Target, a DUF4878 domain-containing protein from Micromonosporaceae: MRAMIRKAMIVMPLFVFSLAACGSNADKPETSPSSTSPTPAAAVASEAAPSPSAQAPSEEAALRQAVVAYSDAFLDAKPTVGYELFSARCKERVTLSEFTGMLTAAKQMYGKAMPIKTFEAQISGDLARVTYTYDVPALNQNKEPWVREDGKWKQDDC

Starting minibinder, 94 residues: MRRLSRSMLKRMLRYLRQIFPGAPGVRRDLAALLRTMNAAEAIAIFQALGRFVAEDRRGRPAPPREIVPRLSPEVRARLRKAIRALRRARRRAR

This is the structural model for those sequences.
């Protein structure tokens, strides 16, 4: 059987780069001094907060659990459960009736819940951006905003 | 005069792109329609498209009609035209 190879893989980002090289003599020692450090046995130093790219594991786990719960409610068309995971701001912008209609249509299109395939999070205080994927790319969410309200993570993309 | 949120509209349009990859003109027409309606009408159209997909997957001829009566005659005609075009596009994509 002859397979017609239909590869329309033409992704052409048009990037316009303008280079303005502005050289200024600034002598600065930008060497990162690796300070060898105090022994862990005696130091009671306040460490600087970790890099923003990494949060404490318990916070990321809590966020992941909330995102999984939202995803399951969404894809199984359980709108009251999913709506309780909306931020207060999103509840003002999206009604339960509108959310219900969206979930009903999505379930008819895809038929069943799908597990999240990959998950990434960038957490900064009470704000987060989550990226999660599925075997169906239309369901993927990229940098979806989440907010922590009253100790609980809420979906804030509205 | 309540409009659909931008996030929900964006999600609807992404779903249409995945389901009907060979029909960019039809998707553009549906996007324009969805942007001009109140939220209840936009949801009703999206539900009709969801039923169309479900019935098409089952080999059945048409979406259920109970959602269509909530739309004005003009909107119903545009939706039916879009559904016929989507059926043609799905046959070409096989």
């Amino acid at each position: 059987m002859r397979a017609m190879i239909r590869k329309a893989m033409i992704v052409m980002p048009l990037f316009v780069f303008s280079l303005a090289a502005c050289g200024s003599n600034a002598d600065k020692p930008e060497t990162s001094p690796s300070s060898t450090s105090p022994t862990p046995a005696a130091a009671v130093a306040s460490e600087a907060a970790p890099s923003p790219s990494a949060q404490a594991p318990s916070e990321e786990a809590a966020l992941r659990q909330a995102v999984v719960a939202y995803s399951d409610a969404f894809l199984d068309a359980k709108p009251t459960v999913g709506y309780e995971l909306f931020s207060a701001r999103c509840k003002e912008r999206v009604t339960l009736s509108e959310f219900t209609g969206m979930l009903t249509a999505a379930k008819q299109m895809y038929g069943k819940a799908m597990p999240i395939k990959t998950f990434e999070a960038q957490i900064s205080g009470d704000l987060a951006r989550v990226t999660y994927t599925y075997d169906v790319p239309a369901l993927n969410q990229n940098k979806e905003p989440w907010v922590r309200e009253d100790g609980k993570w809420k979906q804030d993309d509205c | 005069m309540r409009r659909l949120s931008r996030s929900m509209l964006k999600r609807m349009l992404r779903y249409l792109r995945q389901i009907f990859p060979g029909a960019p003109g039809v998707r553009r027409d549906l996007a324009a329609l969805l942007r001009t309606m109140n939220a209840a009408e936009a949801i009703a159209i999206f539900q009709a498209l969801g039923r169309f997909v479900a019935e098409d997957r089952r080999g059945r001829p048409a979406p259920p009609r109970e959602i269509v009566p909530r739309l004005s005659p003009e909107v119903r005609a545009r939706l039916r035209k879009a559904i016929r075009a989507l059926r043609r596009a799905r046959r070409r994509a096989r």

The site centers on a target helix running through Glu98, Met102, Ala105 and Met109, with Phe74, Glu144 and the loop residues Asp157 and Cys158 nearby. The binder meets it mainly with helices 1 and 3. Throughout, residues numbered below 60 are the binder's, and the rest are the target's.

All structures and binding effects here are model predictions, so experiments might show something different. The starting sequence is the current lead until a design improves on it.

## Design 1

Changing Arg11 to Trp and Arg51 to Leu gives a much poorer predicted binder. In the current lead, Arg11 on helix 1 lies against the target's Phe74 and Met102 and forms a salt bridge with Glu144, while the backbone of Arg51 on helix 3 hydrogen-bonds to Gln108. Tryptophan cannot supply that salt bridge, but the variant has no reliable placement, and neither substitution can be singled out.

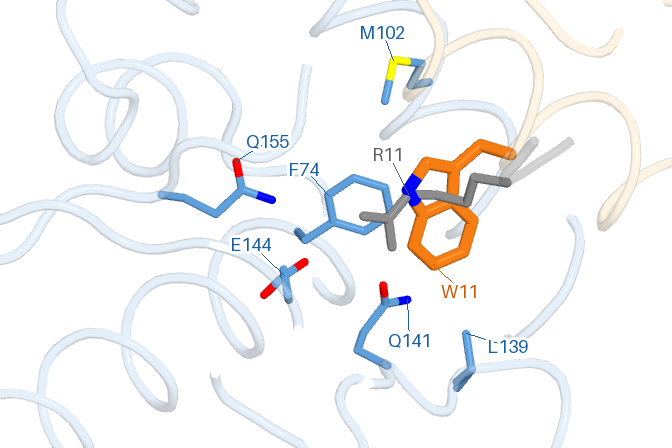
Arg11 to Trp near Phe74, Met102 and Glu144, with the old side chain gray, the new one orange and target residues blue. Dashes in these pictures mark polar contacts in a single prediction; only those that persist from model to model count as bonds in the text.

## Design 2

With Arg14 to Ile, Ala39 to Val and Arg57 to Met, computed binding drops sharply. Arg14 and Arg57 normally hydrogen-bond to the target backbone, at Asn140 and at Gln108 and Met109 respectively, and Ala39 rests against Glu98. Both replacements for arginine lack side-chain donors, though the binder's position is too uncertain to show new contacts.

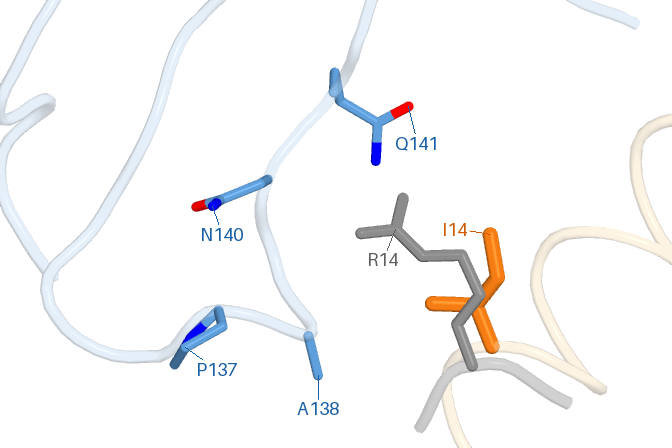
Arg14 to Ile, overlaid on the earlier pose, near Pro137, Ala138 and Asn140.

## Design 3

Tyr15 to Pro with Arg57 to Leu is predicted to weaken binding greatly. Tyr15, on helix 1, spans the target's Ala106, Met109, Tyr110, Ala138 and Leu139. Proline, which tends to disrupt helices, keeps only Tyr110, and Leu57 finds no lasting contact. The binder shifts, gaining hydrogen bonds elsewhere but pulling Ser7 off Asp157 and Cys158.

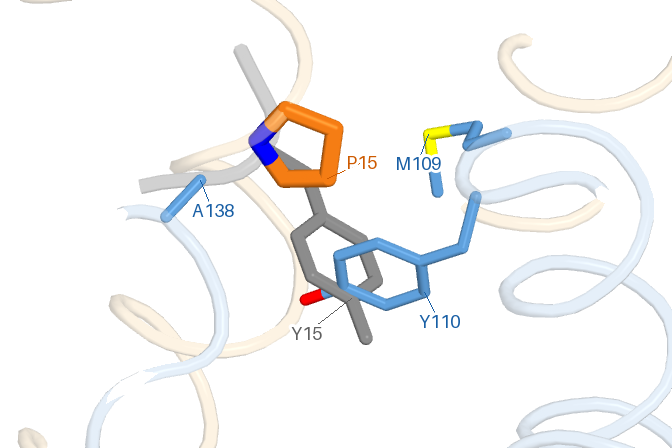
Tyr15 to Pro near Met109, Tyr110 and Ala138, with the old binder overlaid on the new pose.

## Design 4

After Met12 to Trp on helix 1, the design is predicted to bind more weakly. Methionine touches the target's Met102, and tryptophan adds Ala105, Ala106 and Met109. However, Ser7 loses its hydrogen bond to Asp157 and its contact with Cys158, and Met8 leaves Val94. The bulky ring may gain its contacts by displacing its neighbors.

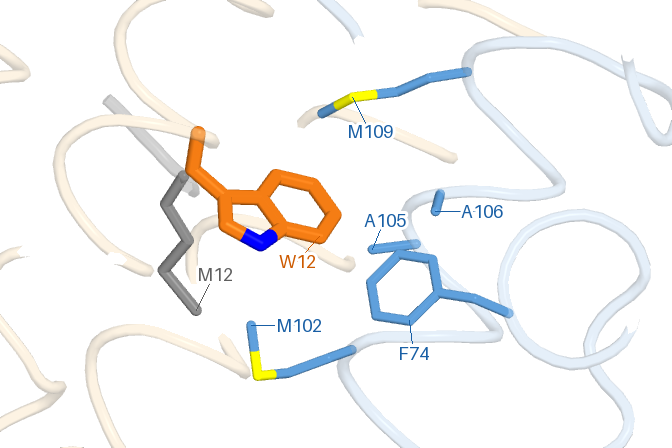
Met12 to Trp beside Met102, Ala105, Ala106 and Met109.

## Design 5

Arg57 to Met, this time alone, lowers computed binding. The hydrogen bonds to the backbone of Gln108 and Met109 disappear, and methionine only grazes Met109. Backbone carbonyls near the end of a helix often lack partners, which probably explains why arginine's long, positively charged donor suits this spot.

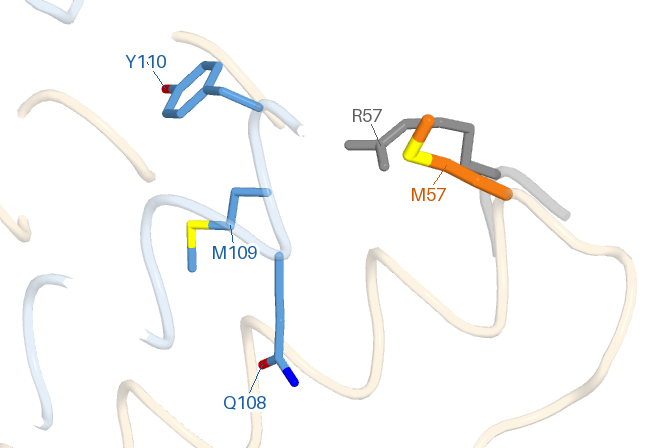
Arg57 to Met beside Gln108, Met109 and Tyr110.

## Design 6

The combination of Tyr15 to Glu, Ile43 to Phe and Gln47 to Phe is a far poorer predicted binder. No dependable pose emerges. In the current lead, Ile43 and Gln47 on helix 3 both lie against the target's Gly101, where rings might not fit. A charge in Tyr15's largely nonpolar patch could also be responsible.

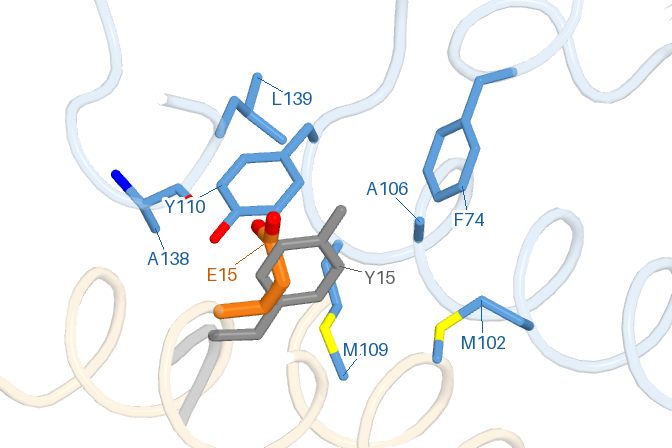
Tyr15 to Glu, overlaid on the earlier pose, near Ala106, Met109, Tyr110 and Leu139.

## Design 7

Arg51 to Val is predicted to weaken binding severely. The model can no longer place the binder with confidence. The contacts do not explain this, since Arg51 bonds to the target's Gln108 through its backbone, as valine could too. It does suggest that losing Arg51 may have contributed in design 1.

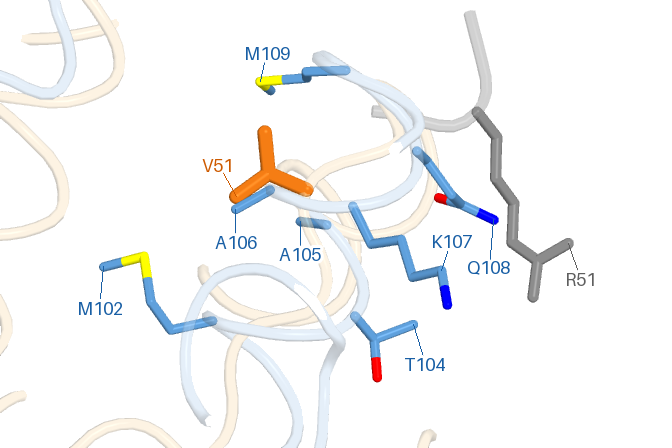
Arg51 to Val, overlaid on the earlier pose, near Thr104, Ala105 and Gln108.

## Design 8

Computed binding goes down with Tyr15 to Leu. Tyrosine's broad contact with the target shrinks to a faint touch on Tyr110. Leucine is suitably nonpolar, but its shorter, branched side chain may not reach into the patch.

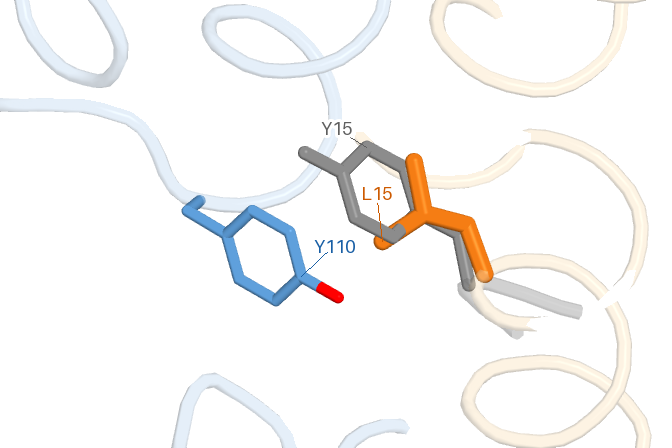
Tyr15 to Leu beside Tyr110, with the old binder overlaid on the new pose.

## Design 9

With Arg14 to Tyr, Gly50 to Gln and Arg57 to Met, the design is predicted to bind far more weakly. Tyr14 trades the Asn140 hydrogen bond for packing against Leu75, Met114 and Leu139. Gln50 rests on Ala105 and hydrogen-bonds to Gln108, both of which glycine hardly reaches. But the binder moves, Met57 has no stable partner, and Arg2 and Ser7 lose their polar links to Arg93, Glu98 and Asp157. The new contacts apparently do not compensate.

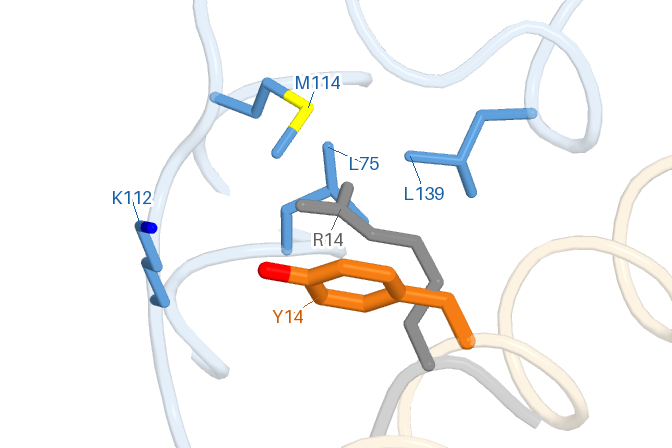
Arg14 to Tyr near Leu75, Met114 and Leu139, with the old binder overlaid on the new pose.

## Design 10

Arg11 to Glu makes a much poorer predicted binder. Glutamate keeps the Met102 contact and hydrogen-bonds to Gln141, but loses Phe74 and the Glu144 salt bridge, while Tyr15 slips off Ala138. A shorter, negative side chain seems ill suited to a position flanked by an aromatic ring and an acid.

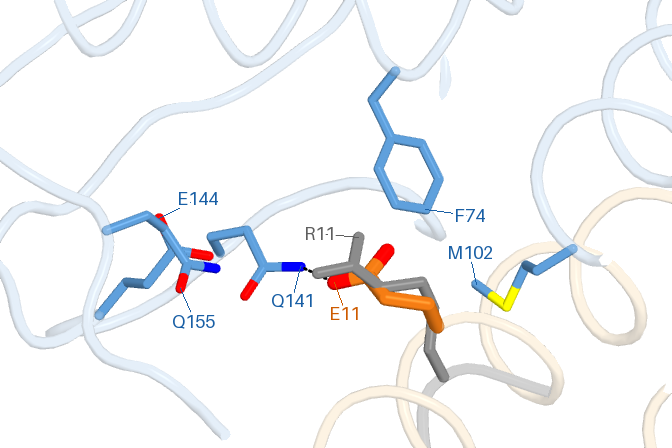
Arg11 to Glu near Phe74, Met102, Gln141 and Glu144.

## Design 11

For Met8 to Gly on helix 1, computed binding goes down steeply. Methionine nestles against the target's Val94, Glu98 and Met102, whereas glycine scarcely reaches Met102. Tyr15 also loses Ala106, Ala138 and Leu139. An emptied pocket and a more flexible helix could both contribute.

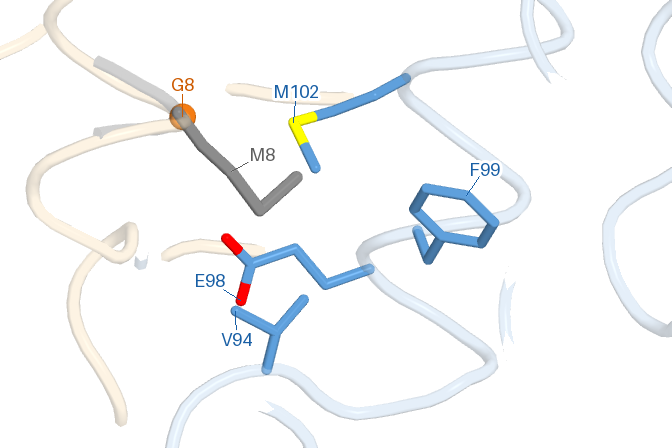
Met8 to Gly near Val94, Glu98, Phe99 and Met102.

## Design 12

Tyr15 to Met is predicted to strengthen binding. Methionine retains the target's Ala106 and Tyr110 and reaches Phe74, giving up Met109, Ala138 and Leu139. Its slender, flexible chain may enter the patch more easily than tyrosine's ring or leucine's fork. This design becomes the current lead, carrying Met15 forward.

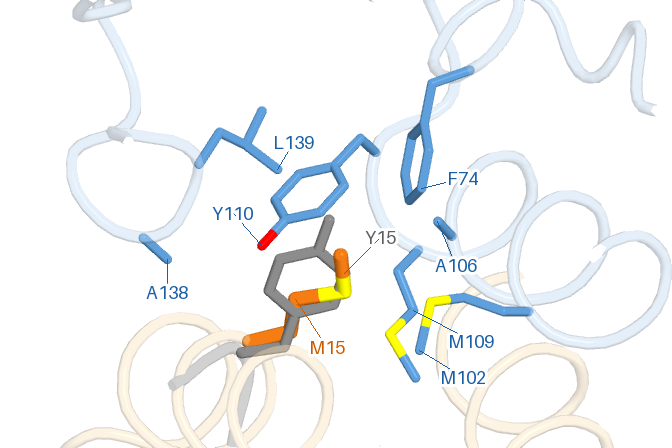
Tyr15 to Met among Phe74, Ala106, Met109 and Tyr110.

## Design 13

Arg51 to Met, Val53 to Ala and Arg57 to Leu, all on helix 3, cut computed binding heavily. Met51 touches Gln108 without the former hydrogen bond, Ala53 keeps little of valine's contact with Met109, and Leu57 loses its hold on the target. The binder's Arg58 picks up a bond to Gln108, but Met15 leaves Ala106. The result agrees with the earlier single substitutions at 51 and 57, without isolating Val53.

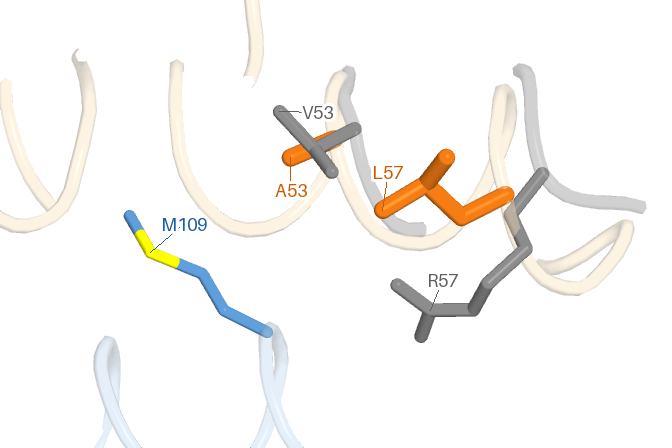
Arg57 to Leu and Val53 to Ala near Met109, with the old binder overlaid on the new pose.

## Design 14

Ser5 to Gly, in the loop before helix 1, yields a far poorer predicted binder. Serine only brushes the target's Arg93, Val94 and Cys158. Glycine makes no consistent contact, and Met8 loses Glu98. These small changes hardly account for the drop, though a looser loop might.

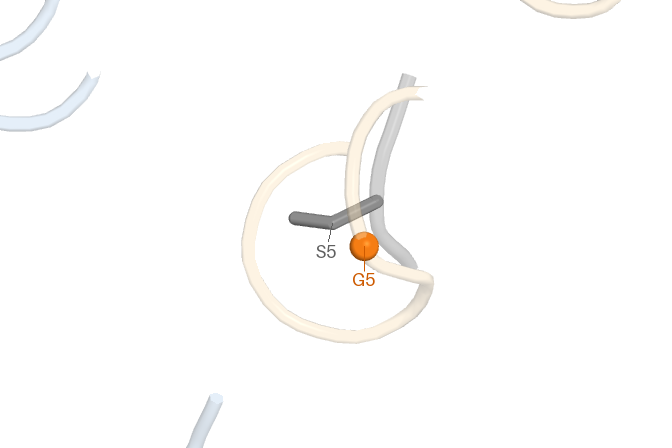
Ser5 to Gly, with the old binder overlaid on the new pose and no target residue close enough to draw.

## Design 15

With Met8 to Phe and Ile19 to Gln, the design is predicted to bind more tightly. Phe8 keeps Val94 and Met102 and exchanges Glu98 for Phe86 and Phe99, plausibly filling an aromatic pocket. Further along helix 1, Ile19 leans on Met109 and Tyr110, while glutamine keeps Met109 and hydrogen-bonds to its backbone. Either substitution could supply the gain, and both pass into the current lead.

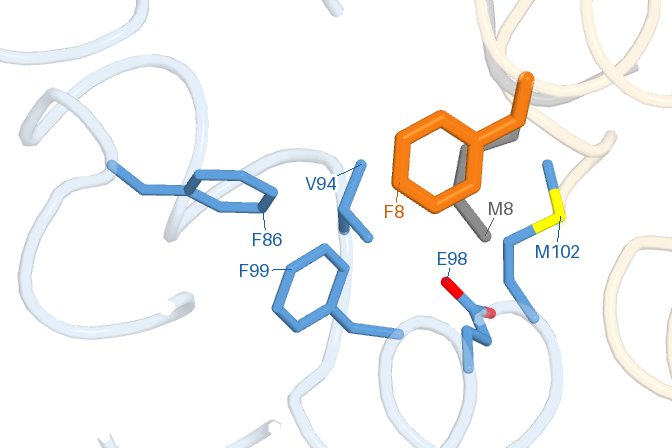
Met8 to Phe among Phe86, Val94, Phe99 and Met102.

## Design 16

Lys10 to Arg, Gln18 to Asp and Ala54 to Asn together raise computed binding. On helix 1, Arg10 forms a salt bridge with the target's Asp157, where lysine has no regular partner. Asp18 preserves the Tyr110 hydrogen bond and Ala138 contact but loses Val136. On helix 3, Asn54 touches Gln108 as alanine does. The salt bridge is a plausible but unisolated cause, and all three substitutions join the current lead.

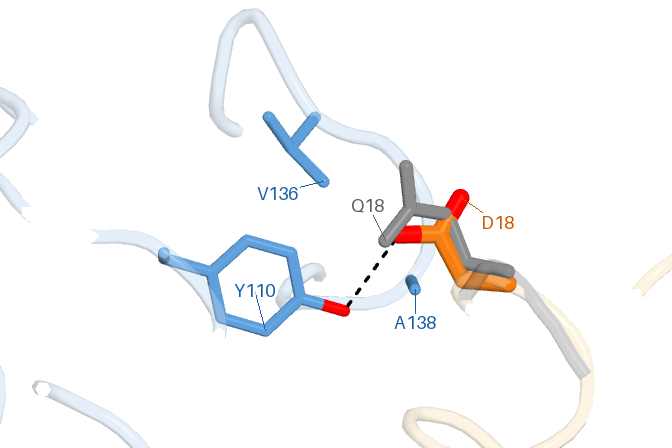
Gln18 to Asp beside Tyr110, Val136 and Ala138.

## Design 17

Ser5 to Phe, Ala39 to Lys and Gln47 to Arg are together predicted to weaken binding greatly. Phe5 reaches the target's Met102 and Lys39 gains a salt bridge with Glu98, but Arg47 keeps little of glutamine's contact with Gly101. The binder shifts, bringing its Arg3 near the like-charged Arg129 and breaking the polar links of Arg2 and Ser7. No single substitution can be blamed.

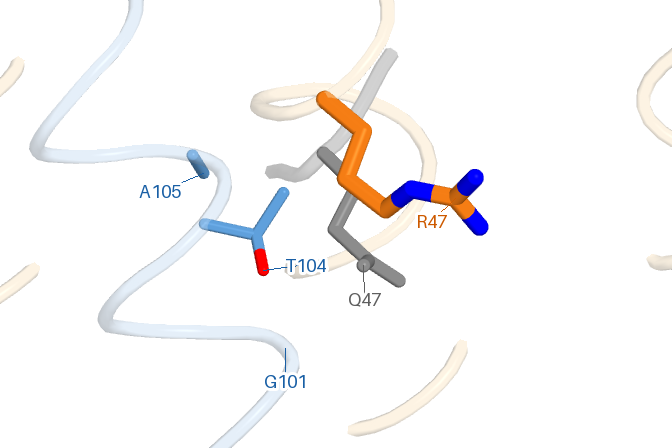
Gln47 to Arg near Gly101, Thr104 and Ala105.

## What the predictions favor

Design 16 is the best overall and a far better predicted binder than the start, with a confidently modelled interface. It carries Phe8, Arg10, Met15, Asp18, Gln19 and Asn54.

Final sequence: MRRLSRSFLRRMLRMLRDQFPGAPGVRRDLAALLRTMNAAEAIAIFQALGRFVNEDRRGRPAPPREIVPRLSPEVRARLRKAIRALRRARRRAR

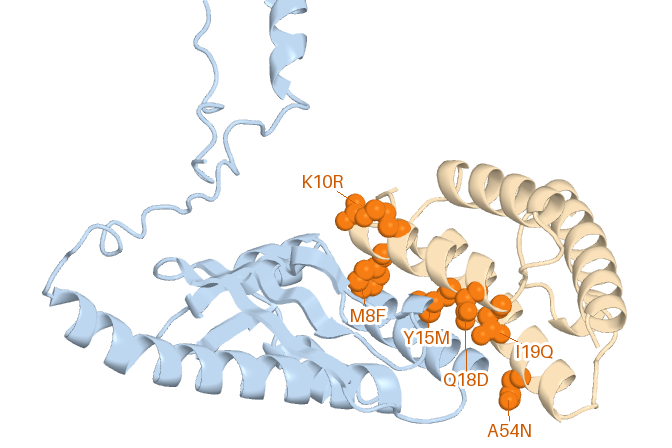
The final complex, with the target pale blue, the binder pale orange and side chains that differ from the start as orange spheres.

The predictions favor a fitted nonpolar core: a large side chain such as Phe8 in the target's Phe86 and Phe99 pocket, and flexible methionines at 12, against Met102, and at 15, against Ala106 and Tyr110. The binder's Ile43, Phe46 and Val53 cover the target helix from Glu98 to Met109.

Around that core, they favor polar partners: Arg2 for Glu98, Ser7 and Arg10 for Asp157, Asp18 for Tyr110, and Arg14, Gln19 and Arg57 for backbone carbonyls. Arg11 is worth keeping against Phe74, although its Glu144 salt bridge is absent from the final model. So are Ser5 and Arg51, for reasons the contacts leave unclear.

The predictions disfavor glycine at 5 or 8, an acid at 11, tryptophan at 12, leucine at 15, and nonpolar replacements at 51 or 57. Extra contacts appear to be a poor trade when they unseat those already holding the binder in place.